Scientist: The target is a Pseudonocardiaceae protein containing a ribosomal RNA adenine methylase transferase N-terminal domain, and we may have only part of it. The binder is a 90-residue minibinder.

Target: MPANGSSHPARKHPKPNPSGVHFLAAPRIADELVRSAAITEADLVVDFGAGHGAITAPLARTGAEILAVERDPEFVRKLRTRLSDARNVRVIPADARTFSLPRKKFAVVASIPYAVSTALMRRLLSPTASALDRAALIVEWGFAKRLSATSPRDLETAWWAARFELRLVRRIPARHFSPAPKVDSAHLTVHRRGKPDKLTDRALWTLLQAAHRTPHAPARTAVAFLGRKPHRLLKANGIDPERAAAAVPPPDWAALARQLAADRSLHWPPLPRALREDRR

Starting binder: DDDLDDDYTLDNFDELYEKVWQKLMKKFYKKDPKMQVAVQALVFKLFNKIKSDEELRKKYFKKFKENYRLIKKGDKKALLKLKKEVDKDD

Computed backbone of the complex, before any changes:
């Protein structure tokens, strides 16, 4: 569900929206979203919650292979009619939360309803087996701010930020949707950081777990389990040993993890099963 | 059922990690920070000692087997005892 505009504290309870759906009604914003993902003919792109096709239509013009995922049978029919001439678009009647994600490299360009935002991001970003290369998303404003913050609030968002660059591009006022939601939305971009590596991922998870168990403790405390000189190790990697562990930017933990994973004398526990594969 | 083979291989240790150690880490998360730190340090040391040294592997699987039911349940005394033994063999 797209975000609503700024709510006034004195407003009475808003009238129900029986469909619960807010359609992007600003073609320029849809074009900017698609452009921000740099889609080419070689790409496979998923549009989750395609609705009436506000994003699907400009995606079709890129020539990429487009999977327009939509659960509502009425929206599926309207999408197929609107896009009947686009040979590169497949409209798939499915729930975004359970749709089988592509196993080959793919991008996501979508306006994501708030109700499914967290579940979908978990499927896209948490598993190391995820083939997501990049995304351009419209999500709720507050959600985008949390995901793009330099100091993530918890282990899960730290895990995402260490492996993906999550960037808040702009705020999208609620008036650009019909019917308007209660809060504003945001244009958020997601780009995979570096090349996936199994040993680096194990080391990274171990470091992030330590950092986020005692988030206000110094970074030197978080790495003490290594049995090495914590000050020297952290300083060599540009990390202030006295900085609160959870305030260390996740990419800095990722850089340390890459260095530690390259040391063949170190052995790392396996990732939790939920972080290896997309498990519904 | 709760019995462990005396000749546990390195592959069996990864399997044991999923069945025991990951569950303990989750159990203590945000509920007992001191135990979270202790278990992580124990697991990391076990992984590094037993994957690099066959004699230590056999020794620690034996010690682990002797207290397996208590460790699996998350008994803090049993976990700290094992950690103390592992720390002594540096």
């Amino acid at each position: 569900m797209p975000a609503n505009g700024s709510s006034h504290p004195a407003r009475k309870h808003p009238k129900p929206n029986p469909s619960g759906v807010h359609f992007l009604a600003a073609p320029r914003i849809a074009d900017e979203l698609v452009r921000s993902a740099a889609i080419t003919e070689a790409d496979l792109v998923v549009d989750f919650g395609a609705g009436h096709g506000a994003i699907t239509a400009p995606l079709a013009r890129t020539g990429a292979e487009i999977l327009a995922v939509e659960r509502d049978p009425e929206f599926v029919r309207k999408l197929r009619t609107r896009l009947s001439d686009a040979r590169n678009v497949r409209v798939i009647p499915a729930d975004a939360r359970t749709f089988s994600l592509p196993r080959k490299k793919f991008a996501v360009v979508a306006s994501i309803p708030y109700a499914v935002s967290t579940a979908l991001m978990r499927r896209l970003l948490s598993p190391t087996a995820s083939a997501l290369d990049r995304a351009a998303l419209i999500v709720e404003w507050g959600f985008a701010k949390r995901l793009s913050a330099t100091s993530p609030r918890d282990l899960e968002t730290a895990w995402w930020a260490a492996r993906f660059e999550l960037r808040l591009v702009r705020r999208i006022p609620a008036r650009h949707f019909s019917p308007a939601p209660k809060v504003d939305s945001a244009h958020l971009t997601v780009h995979r950081r570096g090349k996936p590596d199994k040993l680096t991922d194990r080391a990274l998870w171990t470091l992030l777990q330590a950092a986020h168990r005692t988030p206000h403790a110094p970074a030197r405390t978080a790495v003490a389990f290594l049995g090495r000189k914590p000050h020297r190790l952290l300083k060599a990697n540009g990390i202030d040993p006295e900085r609160a562990a959870a305030a260390v930017p996740p990419p800095d933990w990722a850089a340390l993890a890459r260095q530690l994973a390259a040391d063949r004398s170190l052995h790392w526990p396996p990732l939790p099963r939920a972080l290896r594969e997309d498990r519904r | 059922d709760d019995d462990l083979d005396d000749d546990y291989t390195l592959d069996n240790f990864d399997e044991l990690y999923e069945k025991v150690w990951q569950k303990l880490m989750k159990k203590f998360y945000k509920k007992d920070p001191k135990m979270q730190v202790a278990v992580q340090a124990l697991v990391f040391k076990l992984f590094n000692k037993i994957k690099s040294d066959e004699e230590l592997r056999k020794k620690y699987f034996k010690k682990f087997k002797e207290n397996y039911r208590l460790i699996k349940k998350g008994d803090k005394k049993a976990l700290l005892k094992l950690k103390k033994e592992v720390d002594k063999d540096d």

Where is the site?

Colleague: It spans helices bearing Arg213, Phe225 and Arg273, and a loop including His267, Trp268, Pro269 and Pro270. Residues numbered above 200 are the target's; the rest are the binder's. Every structure and change in binding here is computed, not measured.

Scientist: The first step is K19E+P33L+K51M. Lys19 has no lasting target contact, Pro33 grazes Thr214, and Lys51 rests against His267. What do these swaps do to binding?

Colleague: They strengthen predicted binding, making this the best design so far. Leu33, in the second helix, lies against Thr214 and Thr221, Met51 keeps His267, and Glu19 stays clear. Elsewhere, Glu15 gains a salt bridge to Arg273. Leucine's longer nonpolar reach may help, though no swap is tested alone.

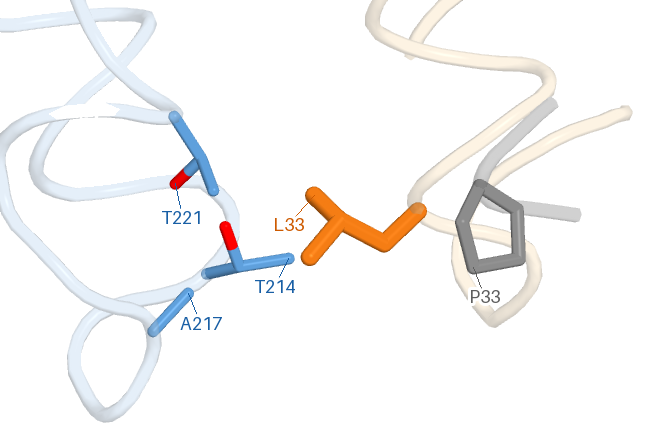
P33L near Thr214 and Thr221, with the old binder overlaid on the new pose, the old side chain gray, the new one orange and target residues blue. In every panel, a dashed line is a polar contact in that particular model; the text counts only contacts that most of the models share.

Scientist: Building on that, F47M+S52L. In the second helix, Phe47 lies along the target loop from His267 to Pro270, while Ser52 brushes His267. How is binding affected?

Colleague: Very negatively, in the prediction. No reliable pose emerges, so there are no new contacts to read. Flexible methionine may be a poor substitute for a flat ring, but Leu52 could also contribute.

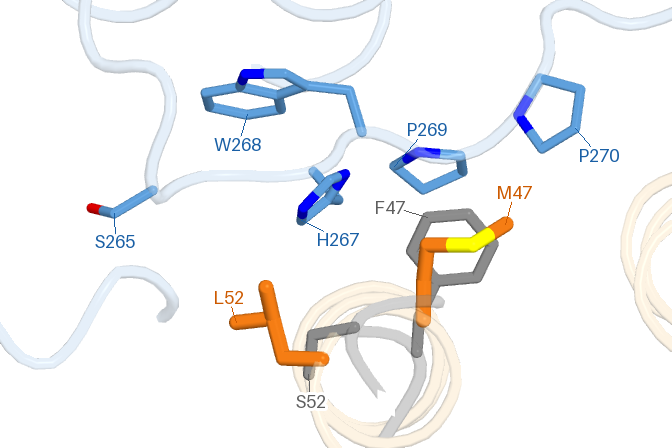
F47M+S52L beside the target's Ser265 and His267 through Pro270.

Scientist: Next is E15D+Q40P+F47Q. Glu15 pairs with Arg273, Gln40 hydrogen-bonds to Arg213 and touches Phe225, and Phe47 covers the loop. Is this a stronger binder than the best design so far, or a weaker one?

Colleague: A much weaker one, as modelled, with no trustworthy placement. Proline tends to disrupt helices, aspartate shortens the reach toward Arg273, and glutamine replaces a nonpolar ring. Any could matter.

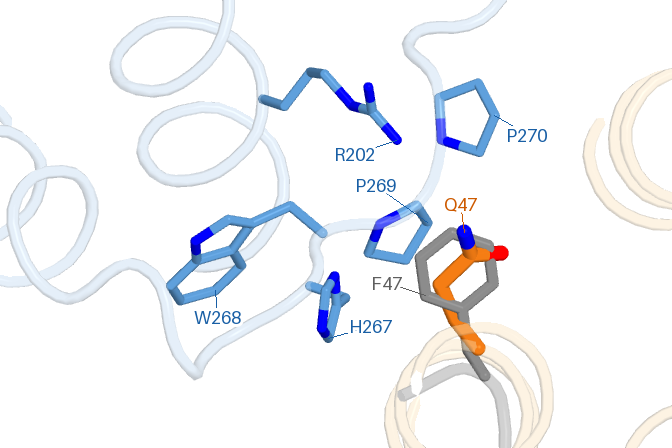
F47Q with the target's Arg202 and His267 through Pro270.

Scientist: In the second helix, Gln36 hydrogen-bonds to Arg213 and lies against it, and Val37 touches Ala224. What does Q36K+V37I do to binding?

Colleague: It weakens predicted binding. Ile37 keeps Ala224 and adds Thr221, but Lys36 only skims Arg213 and Thr214. Losing the hydrogen bond and placing a positive charge beside arginine plausibly outweigh the extra packing.

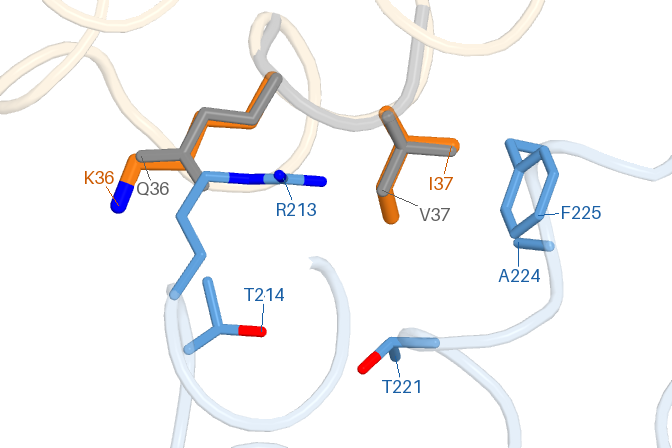
Q36K+V37I among the target's Arg213, Thr214, Thr221 and Ala224.

Scientist: Glu18, in the first helix, just reaches Pro270. Gln40 meets Arg213 and Phe225, and Phe47 the loop. How is binding affected by E18K+Q40E+F47H?

Colleague: It is predicted to suffer badly, and the binder's position becomes uncertain. Histidine is smaller and more polar than phenylalanine, and a charge at 40 may sit poorly beside Phe225, but the causes can't be separated.

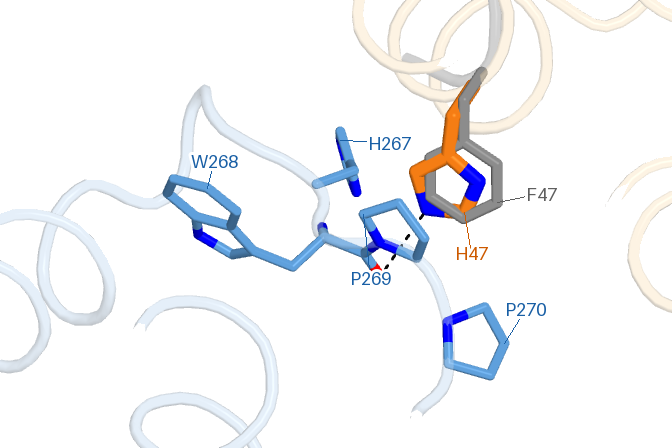
F47H next to the target's His267, Trp268, Pro269 and Pro270.

Scientist: Q40W+F44G+F47L changes those same Gln40 and Phe47 positions, plus Phe44 between them, which nestles against Phe225, Leu226, Leu266 and Trp268. Stronger or weaker?

Colleague: Far weaker by prediction, without a dependable pose. Glycine removes the side chain from a hydrophobic cluster and loosens helices, while tryptophan may crowd position 40. Leucine also gives up the ring at 47.

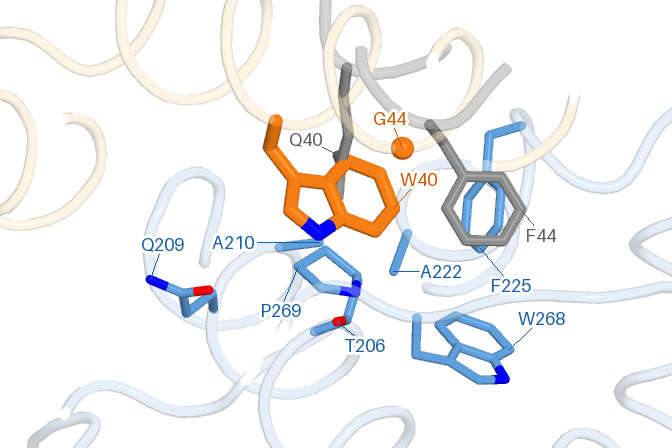
Q40W+F44G near the target's Thr206, Ala210, Phe225 and Trp268.

Scientist: Lys23, in the first helix, makes no regular target contact, whereas Phe47 lines the loop. What does K23E+F47A do to binding?

Colleague: It sharply weakens predicted binding, leaving no credible arrangement. With Lys23 away from the interface, suspicion falls mainly on the lost ring, although a charge reversal can act indirectly.

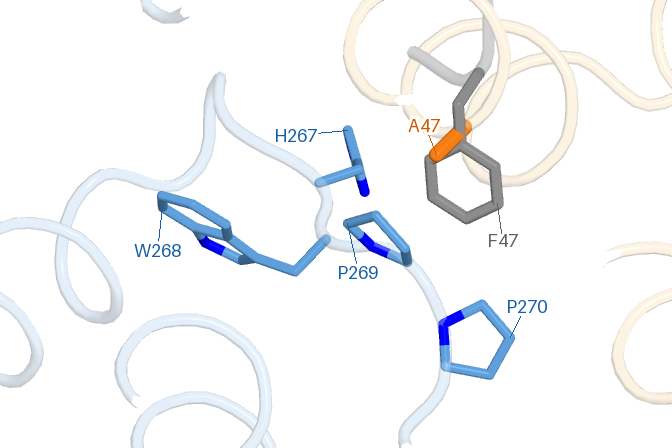
F47A facing the target loop from His267 to Pro270.

Scientist: Now Q36D+Q40W+F44I. Both glutamines hydrogen-bond to Arg213, and Phe44 sits in the cluster around Phe225 and Trp268. How is binding affected?

Colleague: The predicted effect is strongly negative, and no pose is convincing. Aspartate could attract arginine, but tryptophan may be too bulky, and branched isoleucine may not fill the space of a phenyl ring.

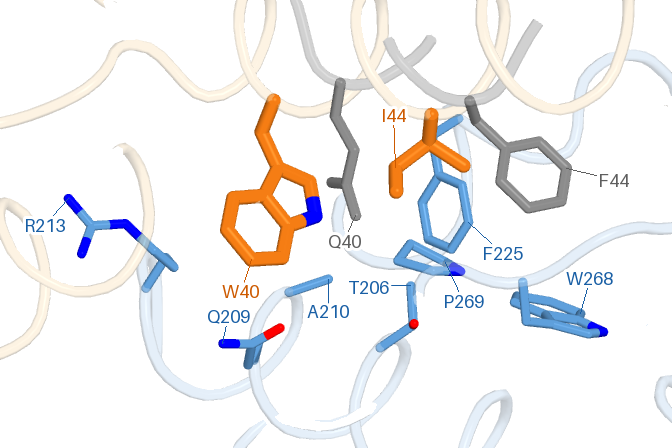
Q40W+F44I near the target's Arg213, Phe225 and Trp268.

Scientist: Glu18 lightly touches Pro270, Ala41 sits against Phe225, and Met51 against His267. Which describes E18Y+A41Q+M51L better, a stronger binder or a weaker one?

Colleague: A far weaker one, computationally, again with no settled pose. Glutamine may not fit where alanine's methyl meets Phe225, though either other swap could be responsible.

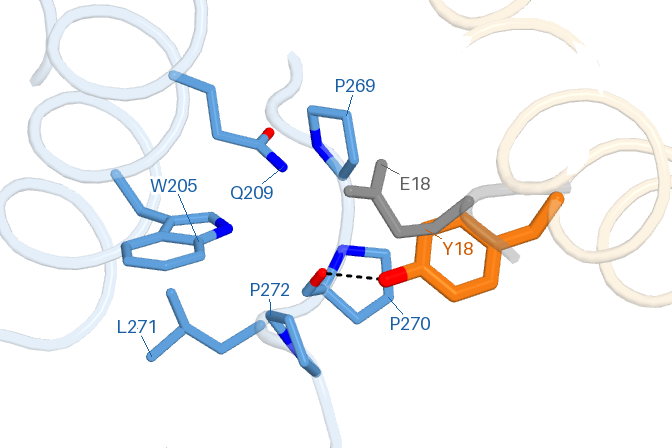
E18Y near the target's Trp205, Gln209 and Pro270.

Scientist: Gln22, in the first helix, hydrogen-bonds to Gln209. Val37 touches Ala224, and Ser52 grazes His267. What does Q22M+V37S+S52V do to binding?

Colleague: It greatly weakens modelled binding. Met22 rests on Pro272 and Val52 on His267, but Ser37 loses its hold, and the Glu15 bridge to Arg273 disappears. The new nonpolar contacts apparently don't repay the lost hydrogen bond and packing.

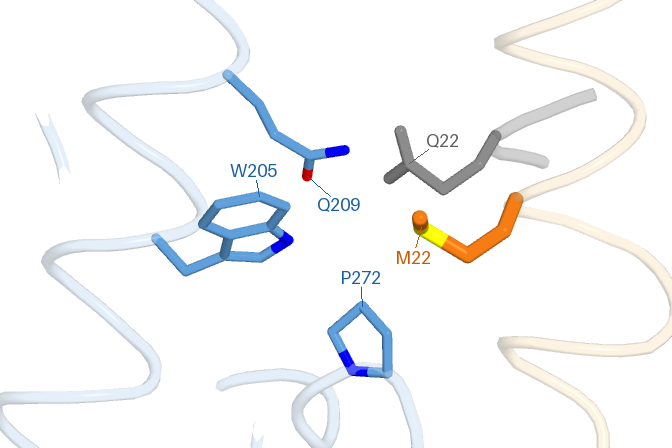
Q22M with the target's Trp205, Gln209 and Pro272.

Scientist: Asp14, in the first helix, leans on Pro270, Phe47 spans the loop, and Met51 meets His267. How is binding affected by D14E+F47M+M51Q?

Colleague: Very negatively, the prediction says. Gln51 keeps His267, but Glu14 loses Pro270 and Met47 retains only Pro269. Leu33 also slips from Thr221 and Phe44 from Leu266, suggesting a loosening across the interface.

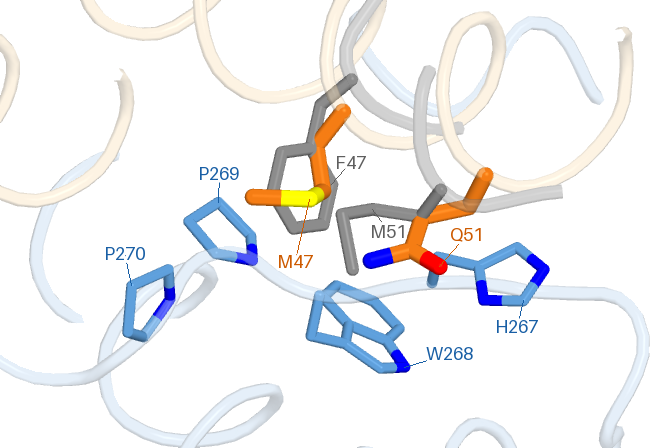
F47M+M51Q along the target's His267 through Pro270.

Scientist: Consider Q36Y+V37K+M51R, where Gln36 hydrogen-bonds to Arg213, Val37 touches Ala224 and Met51 touches His267. Is it stronger or weaker than the best design so far?

Colleague: Weaker, as predicted. Tyr36 lies against Arg213 without the hydrogen bond, Lys37 finds no stable partner, and Arg51 keeps His267. Tyr29 gains hydrogen bonds with Arg213, but these seem not to offset the losses, which include Glu15's salt bridge.

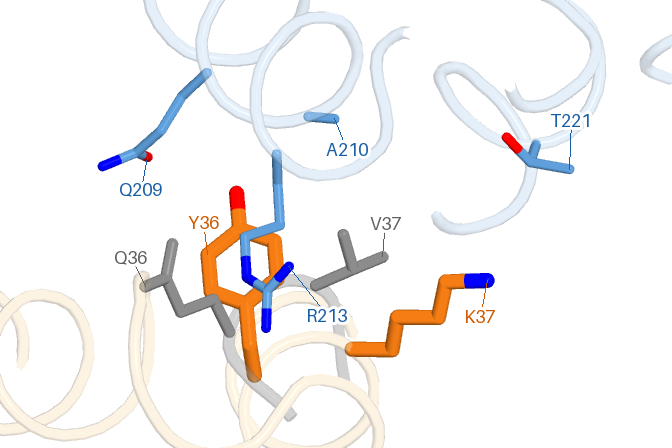
Q36Y+V37K near the target's Arg213 and Thr221, with the old binder overlaid on the new pose.

Scientist: Phe47, Asn48 and Met51 all contact His267, with Asn48 hydrogen-bonding to its backbone. What does F47A+N48M+M51K do to binding?

Colleague: Predicted binding falls steeply, and the binder can't be placed reliably. Methionine can't reproduce asparagine's hydrogen bond and alanine lacks the ring, so the grip on this loop probably suffers.

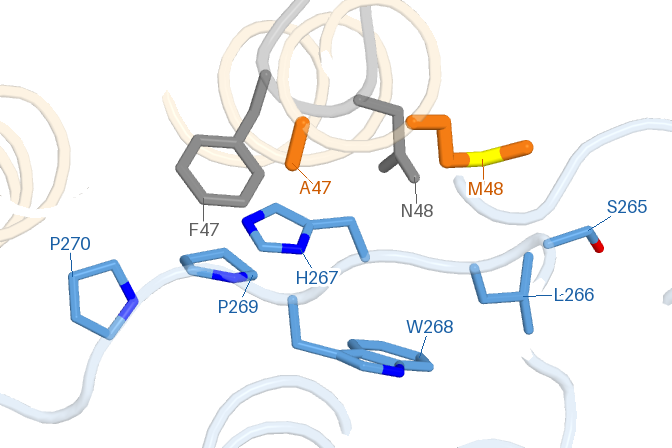
F47A+N48M beside the target loop from Ser265 to Pro270.

Scientist: Gln22 bonds to Gln209, and Phe44 fits against Phe225, Leu226, Leu266 and Trp268. How is binding affected by Q22S+F44R?

Colleague: It is expected to be much weaker, with no clear pose. Burying arginine's charge among those nonpolar side chains would be costly, and serine may be too short to reach Gln209.

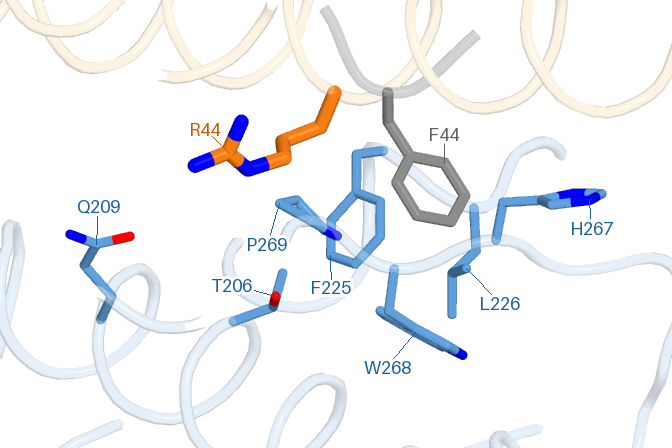
F44R among the target's Phe225, Leu226 and Trp268.

Scientist: Tyr29, in a binder loop, now has no consistent target contact, while Gln40 hydrogen-bonds to Arg213 and touches Phe225. Is Y29L+Q40V a stronger binder or a weaker one?

Colleague: A much stronger one in the prediction, and it becomes the best design so far. Val40 keeps Phe225 without the hydrogen bond, and Leu29 stays off the target. Tyr17 gains contacts with His267 and Trp268, including a hydrogen bond to the His267 backbone, while Phe47 leaves both and Glu15 loses its bridge. Compact, nonpolar valine may let the helices settle differently, though Leu29 could share the credit.

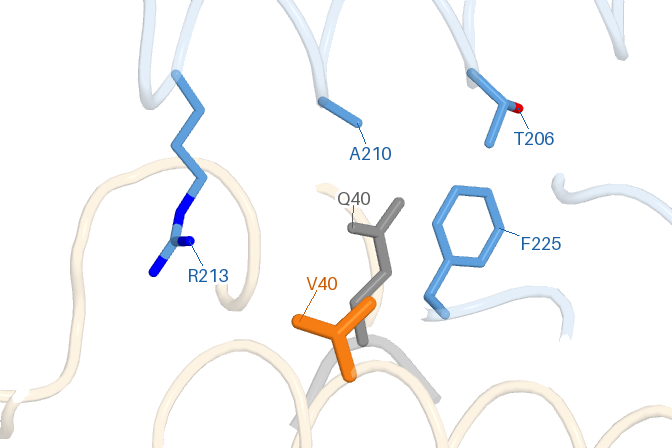
Q40V near the target's Thr206, Ala210, Arg213 and Phe225.

Scientist: In that design, Asp14 rests on Pro270 and Phe47 has no persistent target contact. What does D14E+F47M do to binding?

Colleague: It weakens predicted binding greatly. Glu14 keeps Pro270 and adds a salt bridge to Arg202, and Met47 touches His267 and Pro269. But the pose shifts, and Tyr17 loses its hold on His267 and Trp268. Phe47 may support the binder's own shape, which contacts with the target wouldn't reveal.

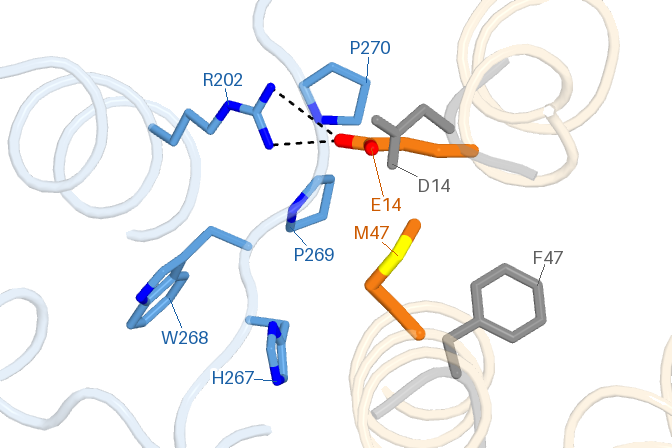
D14E+F47M with the target's Arg202 and His267 through Pro270.

Scientist: Which design comes out best overall?

Colleague: The one carrying K19E+P33L+K51M and Y29L+Q40V. It is predicted to bind far better than the start, with a confidently modelled interface.

Final binder: DDDLDDDYTLDNFDELYEEVWQKLMKKFLKKDLKMQVAVVALVFKLFNKIMSDEELRKKYFKKFKENYRLIKKGDKKALLKLKKEVDKDD

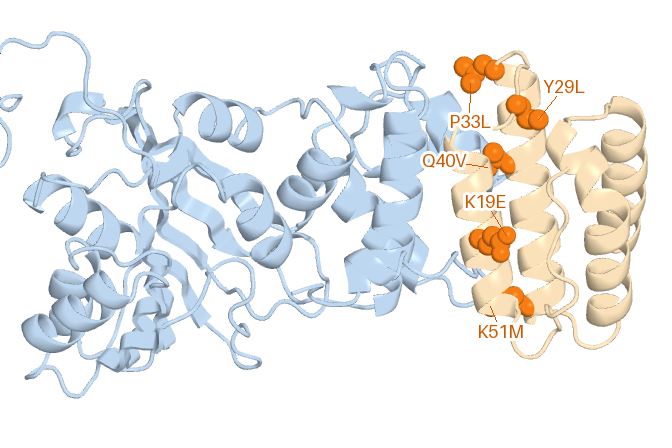
The whole final complex, with the target pale blue, the binder pale orange and side chains that differ from the start as orange spheres.

Scientist: So what does this target want from a binder?

Colleague: The predictions favor a nonpolar core around the target's Phe225: compact Val40, small Ala41, and aromatic Phe44 reaching Leu226, Leu266 and Trp268, with Trp21 joining from the first helix. Leu33 and Val37 extend that surface to Thr214, Thr221 and Ala224. Around it, they favor well-placed polar groups: Gln36 hydrogen-bonding to Arg213, Tyr17 and Asn48 to the His267 backbone, and Glu18 pairing with Arg276. Tyr17's ring also covers the loop, while Met51 flanks His267.

They favor keeping Phe47 too, since every variant replacing it fares far worse, even once it no longer steadily touches the target. They disfavor replacing Phe44 or Gln36, putting polar or charged residues at 37, and putting proline, glutamate or tryptophan at 40. All these swaps come in combinations, so each position's role remains an inference.